Mutating a minibinder against a Streptomyces activator domain

The target was a bacterial transcriptional activator domain-containing protein from Streptomyces.

Target sequence: MLLDDGDLDAAWREAIGRADDRQLQRLADLSRETRLVDALAVYLRLVGQLKEPTGDRVYERMARLLLDARACHRALGTEEEFTACLAALRTELKRRRKLMSILDRHGL

Starting binder sequence: MNFNSSLSLFALAWAKIVLKKIKAKNGKISEEEKEEFIERLRTNFPDLGLSDEELEEVFKIVLESIEKE

A model of the two together, with the target as the first chain:
Amino acid sequence: MLLDDGDLDAAWREAIGRADDRQLQRLADLSRETRLVDALAVYLRLVGQLKEPTGDRVYERMARLLLDARACHRALGTEEEFTACLAALRTELKRRRKLMSILDRHGL
Amino acid sequence: MNFNSSLSLFALAWAKIVLKKIKAKNGKISEEEKEEFIERLRTNFPDLGLSDEELEEVFKIVLESIEKE
């Protein structure tokens, strides 16, 4: 097996299967340059977990994770895909006006 | 699954990046690479709750999208 950027291996799968949310984000942050595609998946997974809860702290955390995901997409050359997906997220959660305002403030 | 529709779109965009990289390296996607991709999708996006049949469908949809480009 030839290792490449973004390849999932057994060690990575074991780590993300055992980690709690803080550990997942730490893993993504530390591995962003060497496992860019895997870090992106972690950020997106964490965003998904924040769609049910409400409150300013949750919305701010979601915004920051979305900024991390955008940065990964930019580095991969796929920002247009991120923009389309973000538009869908905004449509899905449009009734959460405070979330929309927080996303606007972050330039999302 | 309907509750996570925007997450599904993010996961599809992610899957497209992954399959493009595999295809660029090898030209074709082997059955072994397909099964490895499905396992990566399952482990990275467990909250989508995708069945084995749905995971196969994601592979097919994304690969068709790449081939139409």

All structures and binding effects here were computed, and only experiments could confirm them.

Round 1 introduced F10M/L41V, which was predicted to be advantageous and became the reference. In the binder's first helix, F10 had rested against target L44, F82 and C85. Methionine kept L44 and C85 and traded F82 for V47 and L89, perhaps because a flexible chain adapts well to this hydrophobic patch. Position 41, in the second helix, had no lasting target contact with either residue, and neither mutation was tested alone.

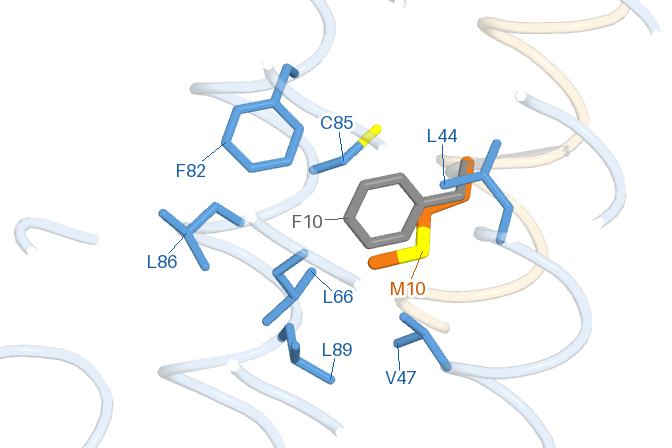
F10M beside target L44, V47, C85 and L89, with the old side chain gray, the new one orange and target residues blue. Dashes in these pictures mark polar contacts in a single prediction; the text goes by what most predictions agree on, which may be fewer bonds.

With S6E/R40N, round 2 gave a far poorer predicted binder. S6, in the first helix, had hydrogen-bonded to target K51 and E92 while nestling against A88 and L89. R40, in the second, had formed a salt bridge with target D38. Both replacements lost these contacts. Glutamate was probably too long and too negative to sit beside E92.

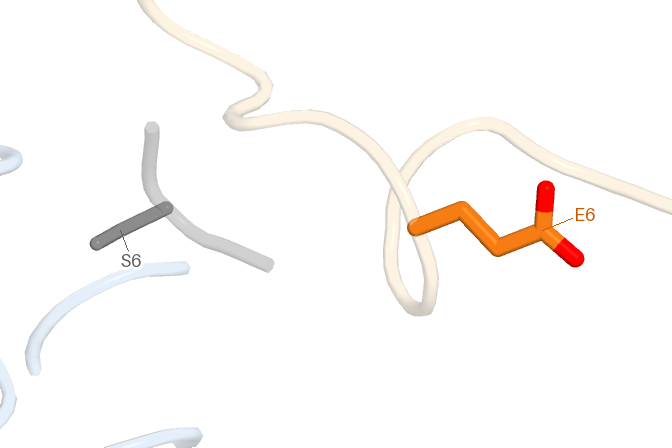
S6E, with the old binder overlaid on the new pose and no target residue near enough to draw.

Round 3 tried I17G/E33R/E36D, and the predicted effect was strongly negative. Binder I17 had covered target L76 and T78, which glycine only grazed. Glycine also tends to destabilize helices. In the second helix, position 33 stayed off the target, while D36, like the glutamate before it, lay near the similarly charged target D7.

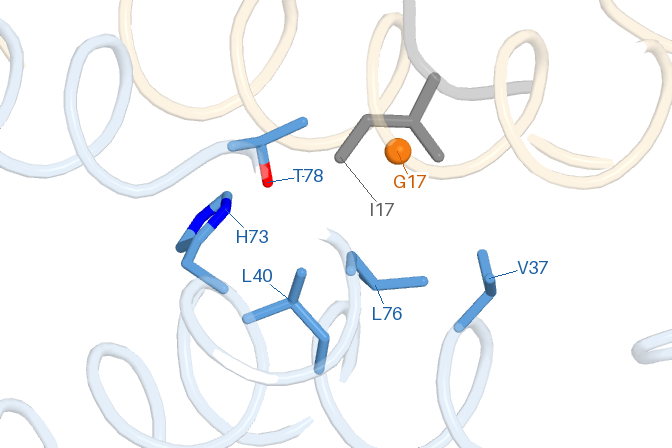
I17G near target V37, L76 and T78.

L7A/E36Y/D47Y, in round 4, was predicted to be damaging. Alanine gave up binder L7's contact with target G48, and Y36 found no stable partner. In the loop after the second helix, Y47 exchanged a hydrogen bond to target Q49 for one to the L44 backbone and leaned on R45 and G48. Nearby, binder F45 lost target L44, so the new contacts may have come at a cost.

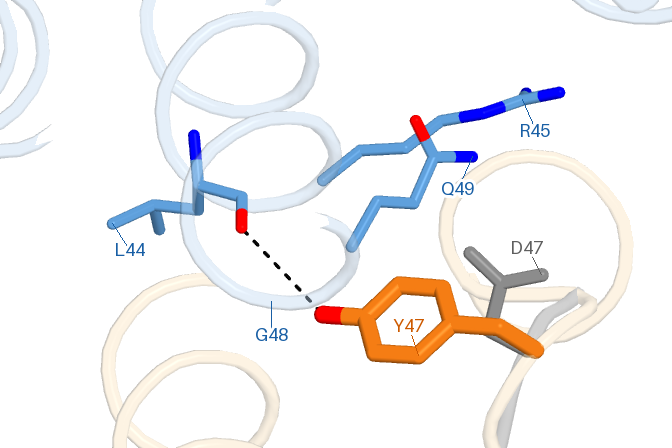
D47Y among target L44, R45, G48 and Q49.

Round 5's A13I/R40G/D47N was much less likely to bind, by the model. In the first helix, I13 added target C85 to alanine's contact with E81, but binder K16 lost its salt bridge to E81, possibly through crowding. G40 could not pair with target D38, and N47 only brushed target Q49.

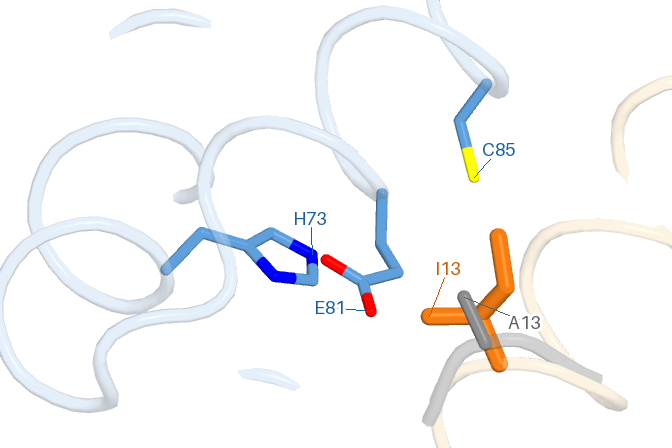
A13I near target H73, E81 and C85.

In round 6, N26D/R40A/F45P was predicted to be severely deleterious. The model could not place the binder reliably, so only the old contacts offered clues. Loop residue N26 had been clear of the target, but R40 had held target D38, and F45, in the later loop, had covered target A41 and L44. Alanine lacks the charge and proline the broad ring for those jobs.

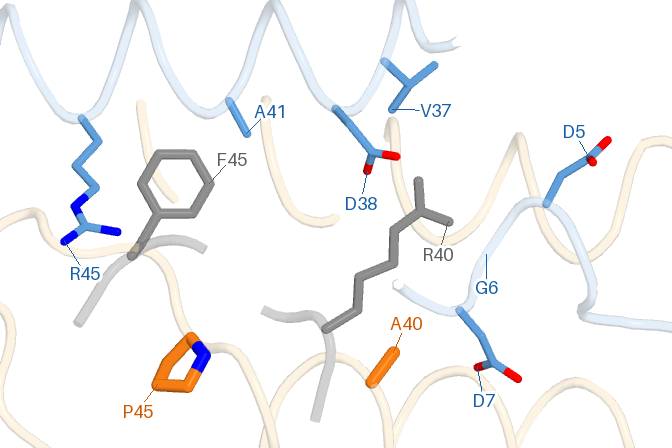
R40A and F45P overlaid on the earlier pose, near target V37, D38, A41 and R45.

S5K/W14F/E33V followed in round 7 and was also a much poorer predicted binder, with no trustworthy pose. Binder S5 and E33 had made little or no contact. W14, in the first helix, had lain against target V37, L40 and A41 and hydrogen-bonded to the V37 backbone. Phenylalanine lacks the ring NH for that bond, making it the likeliest cause.

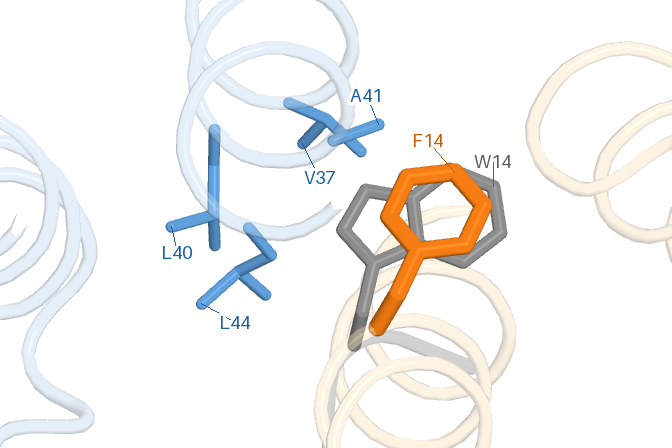
W14F beside target V37, L40, A41 and L44.

Round 8 tested I22V/E32K, which was predicted to be neutral, and the reference stayed. Neither helical position held the target before or after, which may explain why even a charge reversal mattered little.

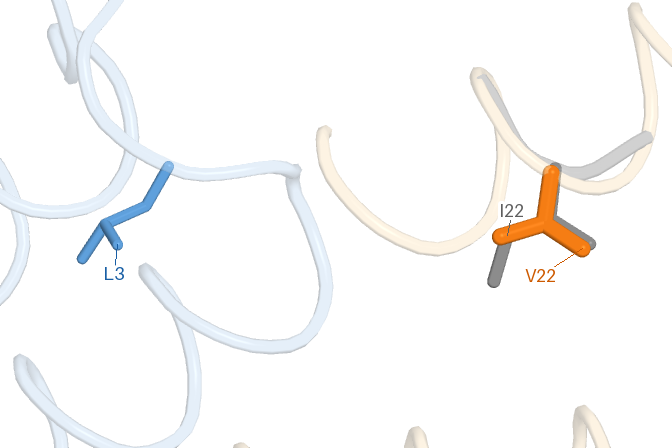
I22V with target L3.

Round 9 brought N4H/L7S/A11M, which was predicted to be beneficial and became the new reference. In the first helix, S7 replaced leucine's contact with target G48 with a hydrogen bond to target K51. Its hydroxyl offers lysine a partner that the earlier alanine could not. H4 skimmed target E92, as asparagine had, and position 11 remained off the interface. Serine was therefore a plausible contributor, though never isolated.

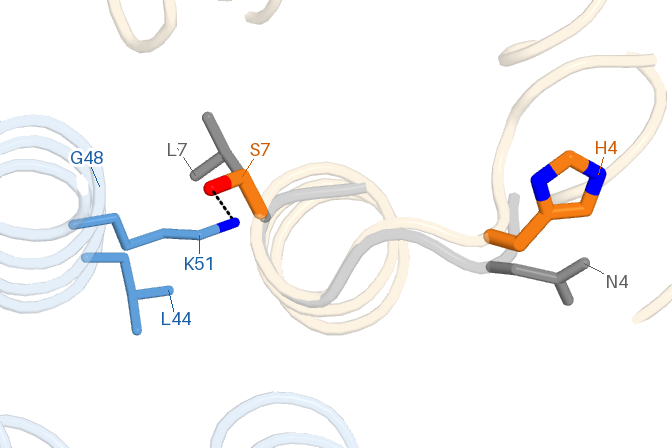
L7S and N4H near target L44, G48 and K51.

For T43E/N44W in round 10, the predicted effect was negative. In the binder's second helix, E43 lost threonine's contact with target R13. W44 kept asparagine's contact with target A41 and spread onto W12, I16 and D38. Touching more surface did not improve this pair, perhaps because the bulky ring fitted awkwardly.

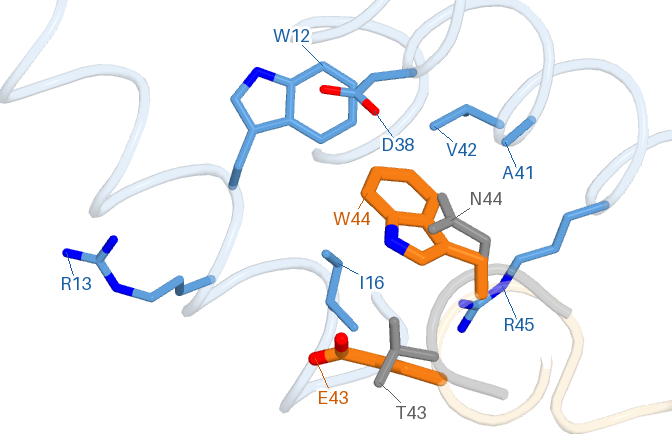
N44W and T43E near target W12, R13, I16, D38 and A41.

Round 11's R40Y/E57K was predicted to be tolerated, without displacing the reference. Tyrosine replaced the salt bridge to target D38 with a hydrogen bond, suggesting that a long, neutral donor could serve there. Position 57, in the third helix, stayed away from the target.

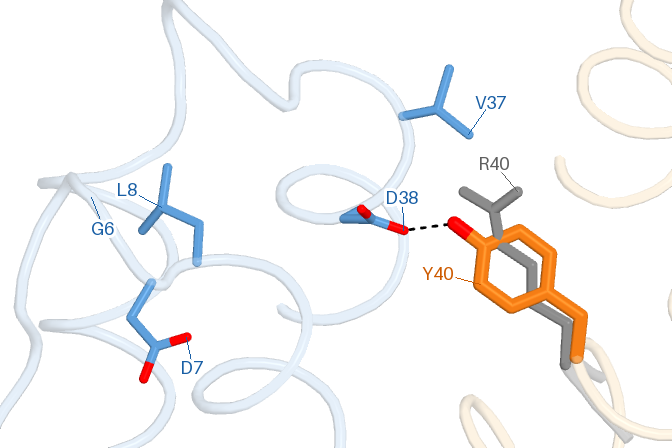
R40Y near target D7, L8 and D38.

E36Q/F45K made the round 12 design far less likely to bind, by the model. In the current reference, binder E36 lay against target L8 and formed a salt bridge with target R13, while F45 covered target A41 and L44. Both replacements let go, the pose moved, and binder M10 and K16 lost contacts too. Lysine plausibly suited that hydrophobic surface poorly.

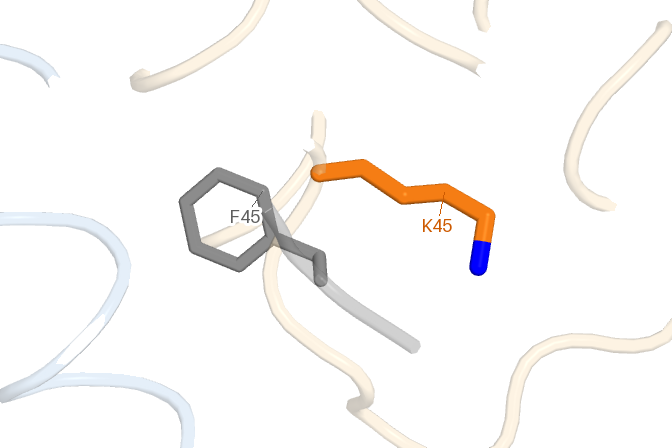
F45K, with the old binder overlaid on the new pose and no target residue within drawing range.

Round 13 combined M10F/R40Y, with a neutral predicted effect, and was not kept. F10 returned to target L44, F82 and C85, while Y40 again bonded to target D38 and also touched L2. Since R40Y had already appeared in a neutral pair, phenylalanine and methionine seemed comparable here, casting doubt on methionine's share of the first round's gain.

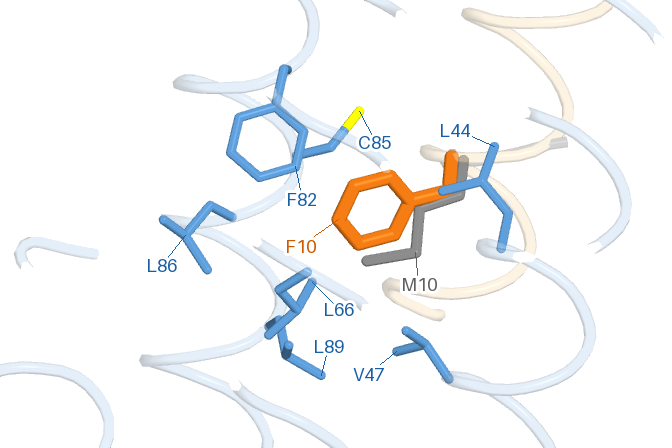
M10F among target L44, V47, F82, C85 and L89.

In round 14, A13L/K21A/R40W was predicted to be highly damaging, and no dependable pose emerged. Binder K21, in the first helix, had scarcely reached target V37. Leucine may have crowded the spot where A13 met target E81, and tryptophan may have been unable to aim its donor at target D38 as arginine and tyrosine had.

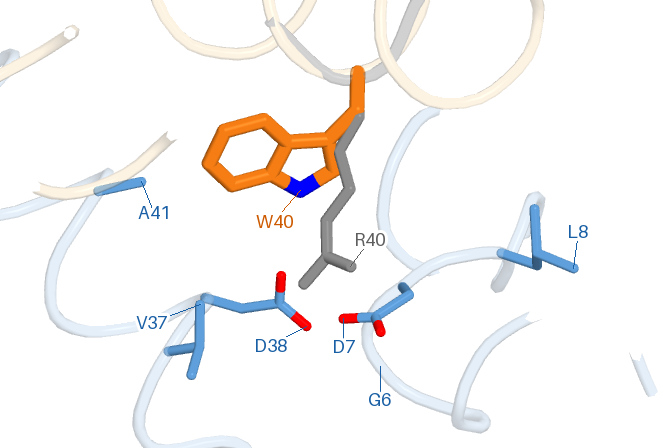
R40W overlaid on the earlier pose, near target D7, V37, D38 and A41.

M10Y/E33A/F45Y, in round 15, produced a much poorer predicted binder. Y10 kept target L44 and C85 but lost V47 and L89, Y45 kept target A41 but lost L44, and position 33 remained uninvolved. Phenylalanine had been acceptable at both 10 and 45, so an added hydroxyl against hydrophobic surface was a likely problem, at either site or both.

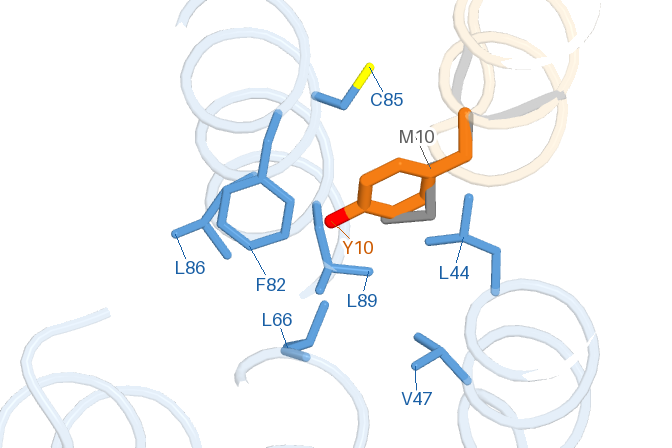
M10Y among target L44, V47, F82, C85 and L89.

Round 16 tried K21M/E33D, which was predicted to be tolerated and left the reference in place. M21 settled against target V37 more fully than lysine had, and D33 stayed clear. The added hydrophobic contact brought no evident gain.

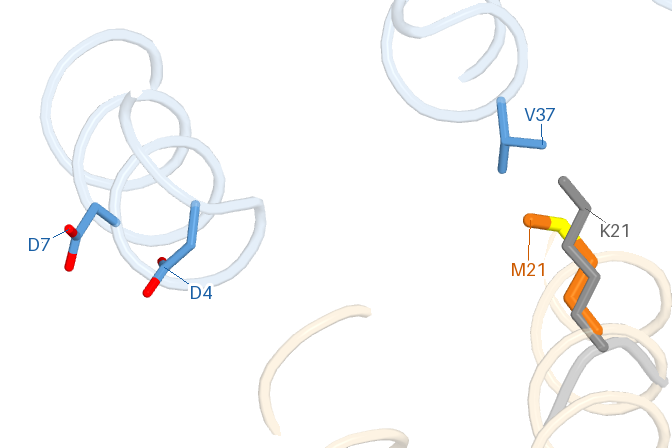
K21M near target D4, D7 and V37.

L9F/E32R/R40N was predicted to be deleterious in round 17. In the first helix, F9 rested on target A88, which leucine had only grazed, and position 32 still had no partner. The short N40 lost target D38 and merely brushed R13, again suggesting that this position needed reach.

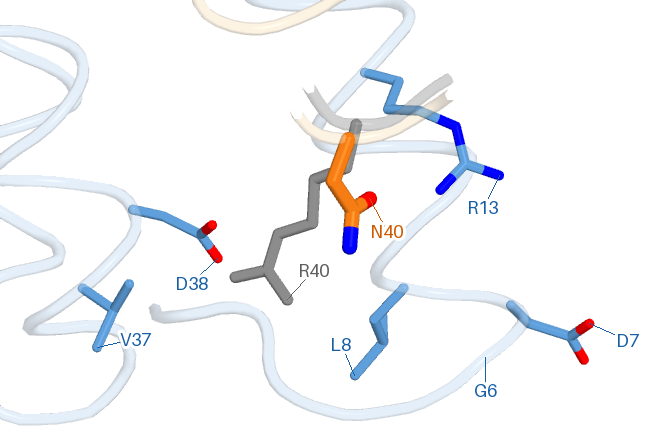
R40N near target D7, R13 and D38.

In round 18, K16Q/N44W had a strongly negative predicted effect. Uncharged Q16, in the first helix, gave up lysine's salt bridge to target E81. W44 again spread across target W12, I16, D38 and A41, now adding V42, while binder T43 lost target R13. Both designs containing W44 lost that R13 contact, though neither isolated the tryptophan.

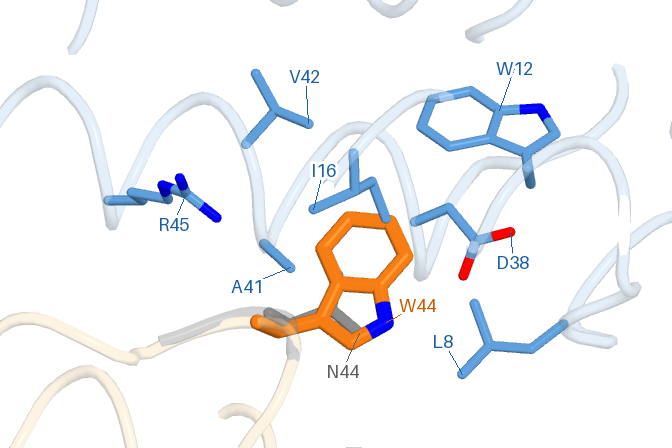
N44W among target W12, I16, D38, A41 and V42.

The best design was the round 9 reference, carrying N4H/L7S/F10M/A11M/L41V. It was a far better predicted binder than the start, with a confidently modelled interface.

Final binder sequence: MNFHSSSSLMMLAWAKIVLKKIKAKNGKISEEEKEEFIERVRTNFPDLGLSDEELEEVFKIVLESIEKE

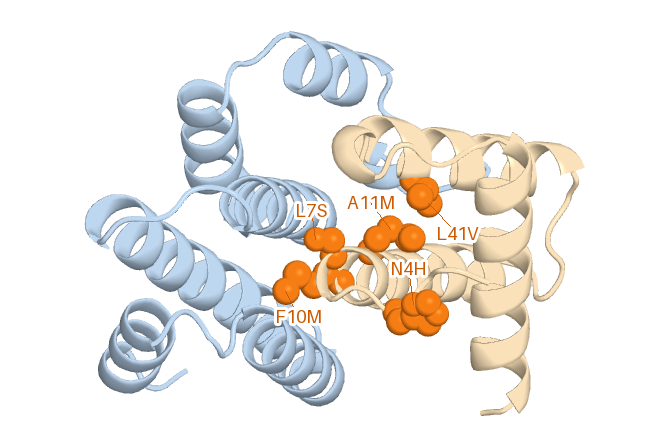
The final complex, with the target pale blue, the binder pale orange and side chains changed from the start as orange spheres.

For this target, the predictions favor a hydrophobic binder face: methionine or phenylalanine at 10 against target L44 and C85, W14 against V37, L40 and A41, I17 against L76 and T78, and F45 against A41 and L44. Around it, they favor small hydroxyl side chains, with S6 bonding to target K51 and E92 and S7 to K51. The preferred polar pairings are binder K16 with target E81, binder E36 with target R13, binder D47 with target Q49, and arginine or tyrosine at 40 with target D38.

The predictions argue against extra bulk at binder positions 13 and 44, glutamate at 6 or 43, glycine at 17, polar groups at 10 and 45, phenylalanine at 14, and short side chains or tryptophan at 40. Because mutations always came in groups, these preferences remain inferences.